# Shaping a minibinder to an XRE family regulator

The target is an XRE family transcriptional regulator from Jeotgalibacillus, possibly a single domain of it. Its binding site is a largely helical surface with a nonpolar patch bordered by charged and polar side chains.

Target sequence: MTREELMELIAGKMKLIRTEANYTQDRMAHVIGVSKKTLVQIEKGRVLPNWTTVVTVCALFREQEILMNLVGGDALEIAELLAREEIDHRKEKTLGGKIWWAEIKIESDIKLQRNLISKHFRIIDDEQYRLFSTFNEQEAKARFDELVQLQRDILS

Starting binder, 64 residues: SLRIEYISYKLLKNGKSDKAAAYLKKNAPDVYDKVIAKYKKANGPDEEVPDDAIVELALVVLKQ

Co-folded model of the target and the binder:
């Protein structure tokens, strides 16, 4: 997934994201920090939201079902990955949804998964906390092996 | 219910939003009516509600 792809996905669902939140266009424009005119143009498909608007929607609506289904989970994580390329998490709980994730590997109660929609990789523990995320498969596998070894060292 | 949610989701993902909306109207009319009202409240009473919007919003309601 690229920034432009995320911008296009958000633009295409802006009206439904707003509708799920029970917002009018006036209210939504205020919430996300754009003019009503700009929001109307986005919803009509005439302009793409800029990157800062996309990040704002991802942050404020990350738990909305329309947005979660659109990106396959936590939209703020997707925005962060597109900005920073990889993230080490501070033990953040996942936002659910087994239907979005394929199990790649499991060792020592640590799971490497691939998102079926965004195609990014994550590592979670047995309590469903996110430990690491990246779009890069080789980095995901290397970090998985490192985290498994760290877990084994702690338990020994 | 999980059966209604699953069938609606699968129909939507296979590009059969018209069939999914019809299925919801028959099998979960309270959800269907709630979604129509919700959409019109946010977008205006004269707004035509697309079948895919009905299904996506119904999946939100069904998870609650």
């Amino acid at each position: 997934m690229t920034r432009e792809e995320l911008m296009e996905l958000i633009a295409g669902k802006m009206k439904l994201i707003r509708t799920e939140a029970n917002y009018t266009q006036d209210r939504m424009a205020h919430v996300i920090g754009v003019s009503k005119k700009t929001l109307v143009q986005i919803e009509k498909g005439r302009v793409l939201p800029n990157w800062t608007t996309v990040v704002t929607v991802c942050a404020l609506f990350r738990e909305q079902e329309i947005l979660m289904n659109l990106v396959g989970g936590d939209a703020l994580e997707i925005a962060e990955l597109l900005a920073r390329e990889e993230i080490d998490h501070r033990k953040e709980k996942t936002l659910g949804g087994k239907i979005w994730w394929a199990e790649i590997k499991i060792e020592s109660d640590i799971k490497l998964q691939r998102n079926l929609i965004s195609k990014h990789f994550r590592i979670i523990d047995d309590e469903q906390y996110r430990l690491f995320s990246t779009f890069n498969e080789q980095e995901a596998k290397a970090r998985f092996d490192e985290l498994v070894q760290l877990q084994r060292d702690i338990l020994s | 219910s999980l059966r209604i949610e699953y069938i609606s989701y699968k129909l939507l993902k296979n590009g059969k939003s018209d069939k999914a909306a019809a299925y919801l109207k028959k099998n979960a009319p309270d959800v269907y009516d709630k979604v129509i009202a919700k959409y019109k409240k946010a977008n205006g009473p004269d707004e035509e509600v697309p079948d895919d919007a009905i299904v996506e919003l119904a999946l939100v309601v069904l998870k609650q």

Nothing here has been tested at the bench: every structure and every change in binding comes from computation.

At the start, the binder's helix 4 covers the target's L16 and I66 and reaches its K13, E20 and E65. Helix 3 and the following loop meet the target's K15, R18, T19, E20 and N22. Each variant is made from the best design so far and compared with it. Mutations are always in the binder, and the residues they contact are the target's.

## Helix 1 and the helix 3 edge

The first variant is Y9Q, at a helix 1 tyrosine with no steady target contact. Predicted binding remains comparable. The glutamine makes no lasting contact either, which probably explains the indifference, and the mutation is not kept.

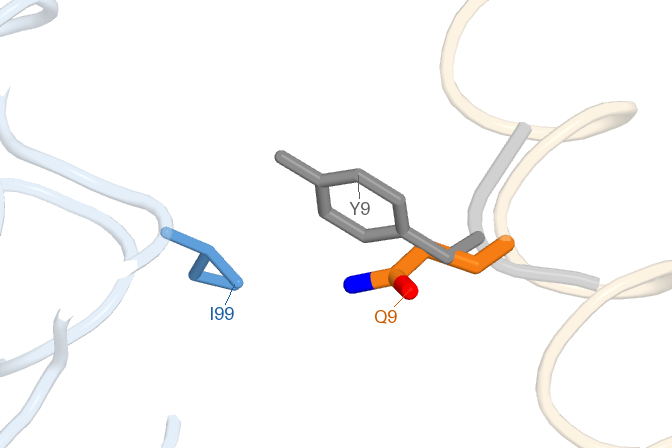
Y9Q and the target's I99, with the old side chain gray, the new one orange and target residues blue, as in all close-ups. Here and below, any dashes link polar atoms that lie close in one sampled model; the description keeps to bonds found in a majority of the models.

A42N changes a helix 3 alanine that rests on T19 and hydrogen-bonds to R18 through its backbone. The mutation is predicted to be binding-neutral and is set aside. Asparagine keeps the backbone bond, trades T19 for packing against N22 and Y23, and bonds to the Y23 backbone. Meanwhile the binder's K38 loses its bond to N22 and its E56 leaves I66, so gains and losses may cancel.

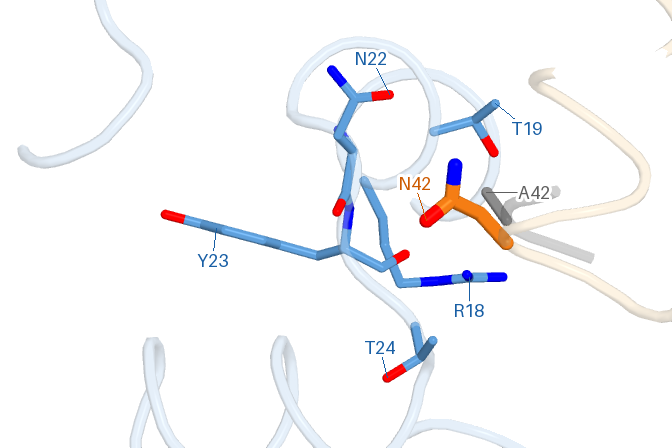
A42N with the target's R18, T19, N22, Y23 and T24.

K38L and N43E come together in helix 3. K38 lies against E20 and hydrogen-bonds to its backbone and to N22, while N43 leans on K15 and bonds to R18 and T19. The pair greatly weakens the predicted association. No reliable bound arrangement emerges, so explanations rest on the old contacts. Leucine's side chain cannot hydrogen-bond, and glutamate is longer than asparagine and lacks its donor group. Either could be responsible.

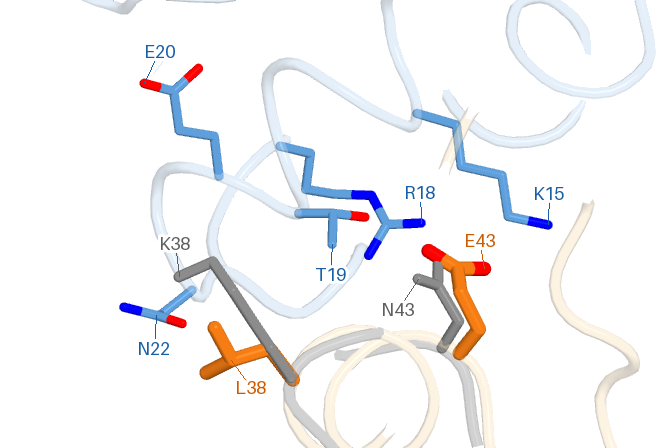
N43E and K38L, overlaid on the earlier pose, with the target's K15, R18, T19, E20 and N22.

K38N alters the same lysine, this time with E47W, which replaces the loop glutamate that forms a salt bridge with K15. Predicted binding deteriorates sharply, and the binder's placement becomes uncertain. Asparagine may be too short to reach the lysine's partners, and tryptophan cannot pair charges with K15.

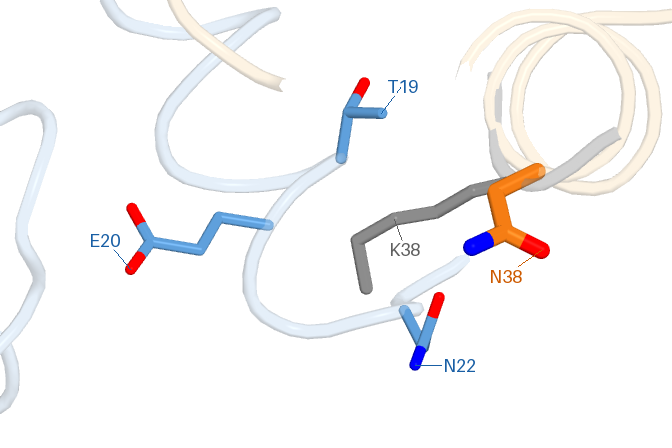
K38N with the target's T19, E20 and N22.

K38R keeps the positive charge beside E20 and N22. It is joined by E56V, at a helix 4 glutamate that pairs with the target's K13 and touches L16 and I66. The combination is a large predicted loss, without a dependable docking position. Arginine's broad tip may fit differently from lysine's, or valine may be too short to cover the patch. The two effects cannot be separated.

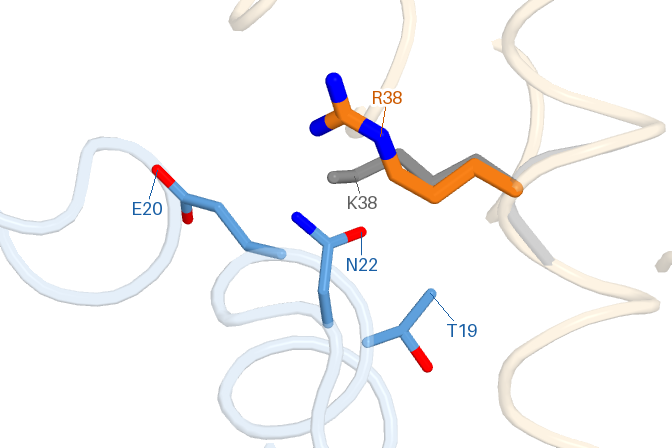
K38R, overlaid on the earlier pose, with the target's T19, E20 and N22.

## Helix 4 and the neighboring contacts

V60N replaces a helix 4 valine nestled against E20, E65 and I66. It weakens the modelled association and leaves the bound geometry unresolved. Burying a polar amide where a compact hydrocarbon sat probably costs hydration without providing good hydrogen bonds in return.

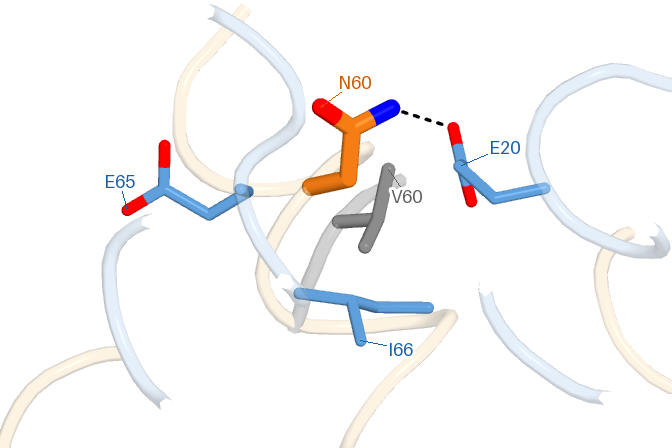
V60N with the target's E20, E65 and I66.

L57F and K63E both lie in helix 4, where L57 covers L16, T19 and E20, and K63 forms a salt bridge with E65. Predicted binding deteriorates, and no clear complex forms in the model. The rigid ring may crowd the leucine's space, while the new glutamate would be expected to repel E65.

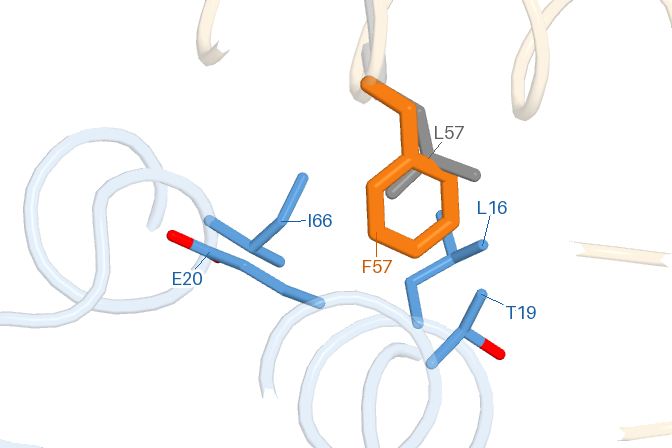
L57F, overlaid on the earlier pose, with the target's L16, T19, E20 and I66.

N43R changes only the asparagine that touches K15 and bonds to R18 and T19. It is a large loss for predicted binding, with no trustworthy placement. Arginine brings bulk and positive charge next to two basic target residues. Since the variant with negatively charged glutamate here also fared badly, the short, neutral amide may be what matters.

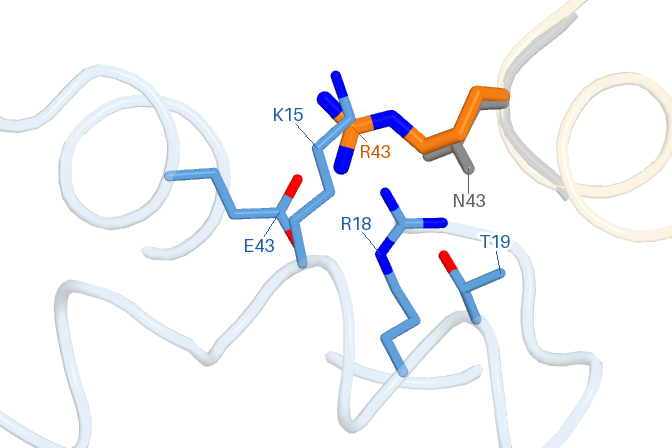
N43R, overlaid on the earlier pose, with the target's K15, R18, T19 and E43.

The next variant combines K38E, A53K and E56D. K38 holds E20 and N22, A53 in helix 4 sits on L16, and E56 contacts the target's K13, L16 and I66. Together the mutations greatly weaken the predicted association, and the model cannot settle on a pose. Plausible causes include a negative charge facing E20, a long lysine in an alanine's space and the shorter reach of aspartate.

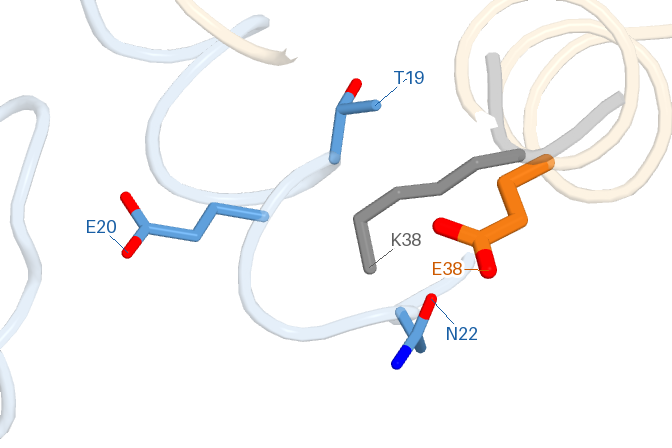
K38E, overlaid on the earlier pose, with the target's T19, E20 and N22.

Y39D replaces a helix 3 tyrosine lying on T19, while V60L enlarges the valine beside E20, E65 and I66. Predicted binding deteriorates severely, leaving no well-defined interface. Aspartate removes a broad packing surface, and leucine may overfill its site.

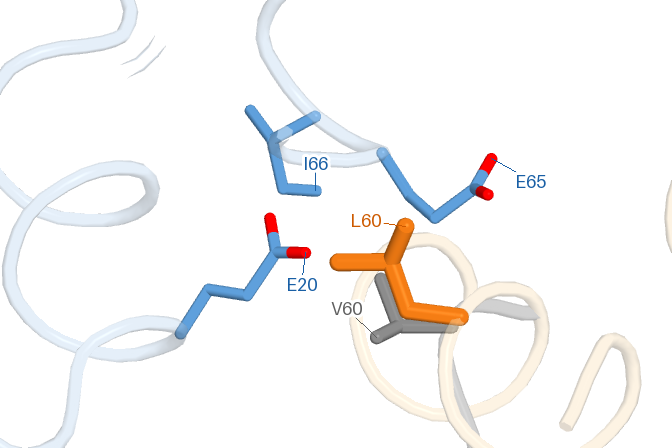
V60L, overlaid on the earlier pose, with the target's E20, E65 and I66.

V60L is then tried alone against those same neighbors. It is a predicted loss, again with uncertain docking. The drop is smaller than with Y39D included, suggesting that both mutations did harm. Because asparagine and leucine each fare worse here, the position seems to need valine's compact, branched shape as well as its nonpolar character.

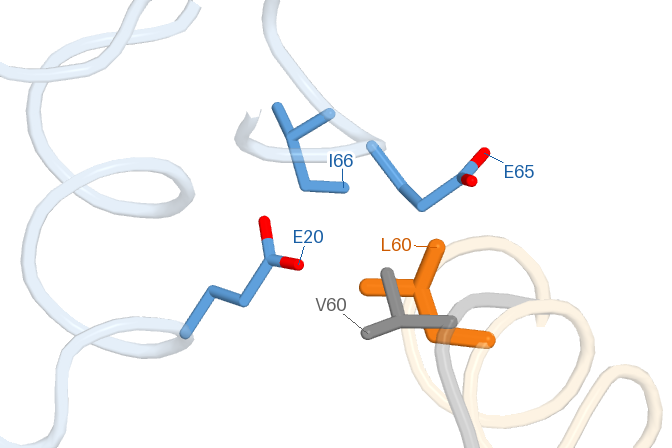
V60L with the target's E20, E65 and I66.

A53R swaps the alanine on L16 for a long, charged residue. This greatly weakens the computed association and yields no convincing bound structure. The helices probably approach too closely here for arginine, and the target's nearby K13 and K15 may repel it. The earlier A53K could have met the same problem.

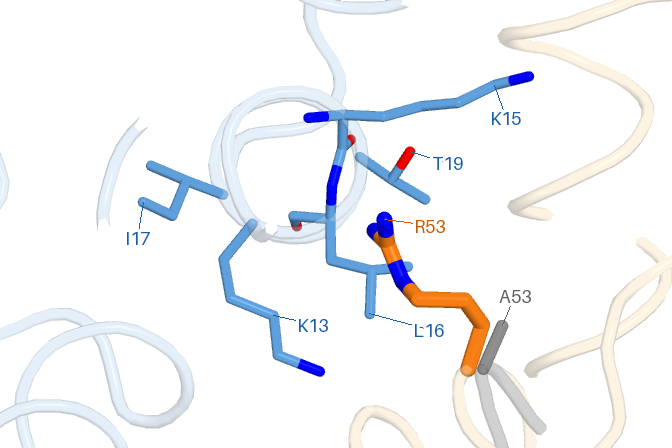
A53R, overlaid on the earlier pose, with the target's K13, K15, L16, I17 and T19.

## The nonpolar patch and the adjoining target loop

A42F and E56I change the alanine beside R18 and T19 and the glutamate touching the target's K13, L16 and I66. Predicted binding improves, and this becomes the best design so far. F42 keeps the backbone bond to R18 and spreads over N22, Y23 and T24. I56 gives up the salt bridge but packs against all of the glutamate's partners. The binder's Y39 shifts from T19 to K15 and L16, and its L57 loses touch with E20. Better nonpolar coverage probably outweighs the lost charge pair, though neither mutation can be credited alone.

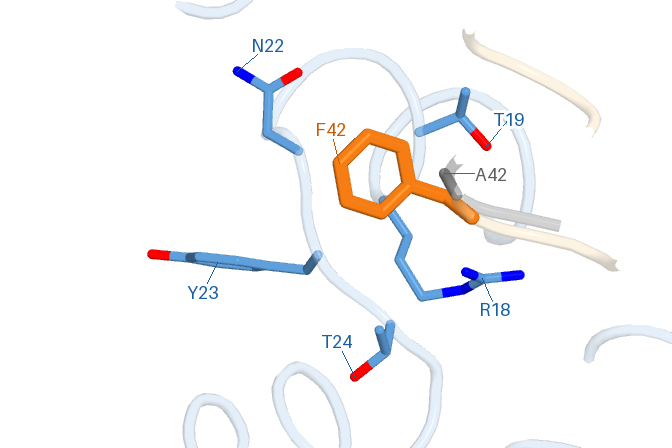
A42F with the target's R18, T19, N22, Y23 and T24.

On this new background come F42I, E47H and L57D. F42 covers the target loop from N22 to T24, E47 now only grazes K15, and L57 sits on L16 and T19. The set is a large predicted loss, with no reliable pose, and is dropped. Placing aspartate against L16 is a likely cause, although losing the aromatic ring or the loop's negative charge may contribute.

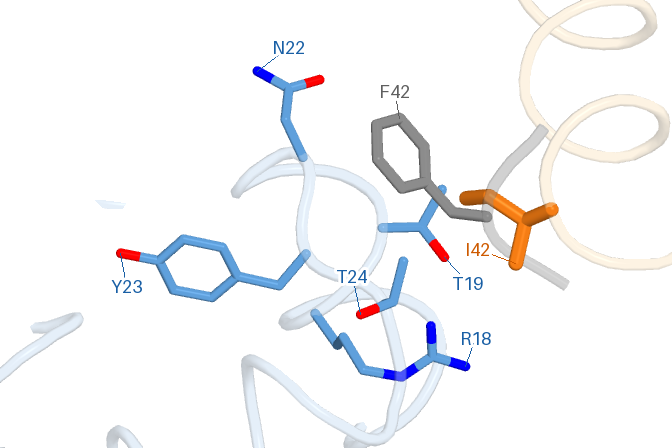
F42I, overlaid on the earlier pose, with the target's R18, T19, N22, Y23 and T24.

Y39R, L57F and V60T alter the tyrosine on K15 and L16, the leucine on L16 and T19, and the valine on E20, E65 and I66. They greatly weaken the predicted association and leave the binder's position in doubt. Arginine may repel K15, phenylalanine may again be too bulky, and threonine adds a hydroxyl to a site that seems to prefer hydrocarbon.

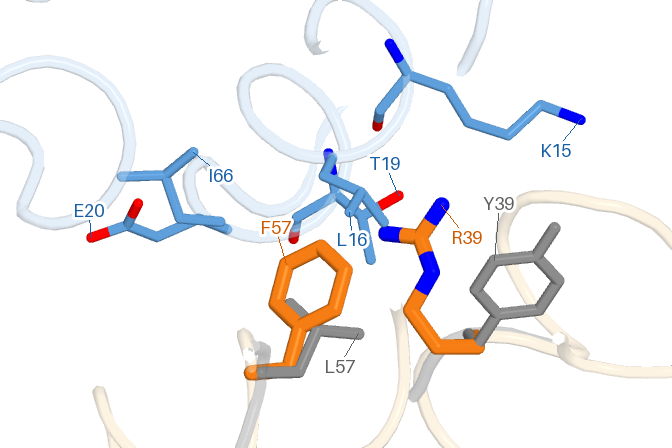
L57F and Y39R, overlaid on the earlier pose, with the target's K15, L16, T19, E20 and I66.

## Helix 1 and the binder's loop

Y6L and Y9Q in helix 1 accompany P45A in the loop after helix 3. None of the old residues touches the target consistently. Predicted binding improves, and all three mutations are carried forward. The new residues make no steady contacts either, so the interface does not explain the result. An effect on the binder's own fold is possible. Y9Q alone made little difference on the starting design.

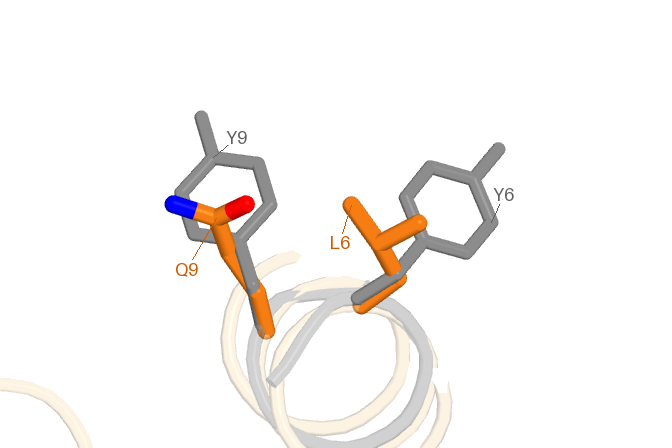
Y6L and Y9Q, with no target residue near enough to be drawn.

L12Y changes another helix 1 residue with no stable target contact. It is a gain for predicted binding and is kept. The tyrosine packs against N69. The binder's Q9 now hydrogen-bonds to N69 and touches I99, and the binder's K13 bonds to the I99 backbone. In exchange, K38 loses its packing on T19 and its bond to the E20 backbone, and Y39 leaves K15. The longer side chain appears to draw helix 1 into the interface.

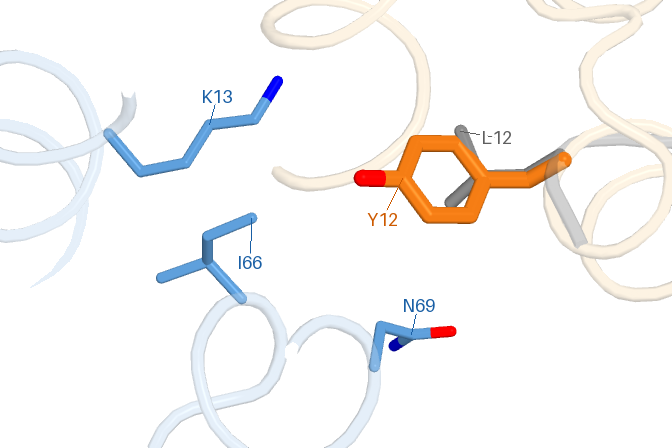
L12Y, with the old binder overlaid on the new pose, beside the target's K13, I66 and N69.

## What this target wants from a binder

The best design overall carries Y6L, Y9Q, L12Y, A42F, P45A and E56I. It is predicted to bind far better than the starting design, with a confidently modelled interface.

Final sequence: SLRIELISQKLYKNGKSDKAAAYLKKNAPDVYDKVIAKYKKFNGADEEVPDDAIVILALVVLKQ

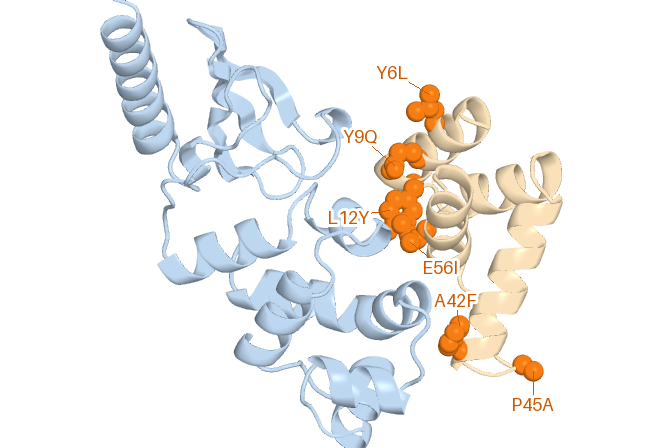
The final complex, with the target pale blue, the binder pale orange and side chains that differ from the start as orange spheres.

The predictions favor a closely fitted nonpolar face on helix 4. The binder's small A53, together with I56, L57 and the compact V60, covers the target's surface around L16, T19, E20 and I66. Complementary charges border it: the binder's E47, D52 and K63 pair with the target's K15, K13 and E65, respectively.

On helix 3, they favor a short, neutral N43 bonding to R18 and T19. An aromatic F42 against N22 and Y23 also fits, though it arrived together with I56. K38 bonds to N22, and every variant replacing it fared much worse, but always with other mutations present. On helix 1, an aromatic Y12 and the polar Q9 and K13 extend the interface to the target's N69, I99 and W100.

The predictions argue against long, charged side chains at binder positions 43 and 53, and against larger or more polar ones at 60. Less certainly, they disfavor an acid at 39, an acid or aromatic ring at 57, and a negative charge facing the target's E20 or E65.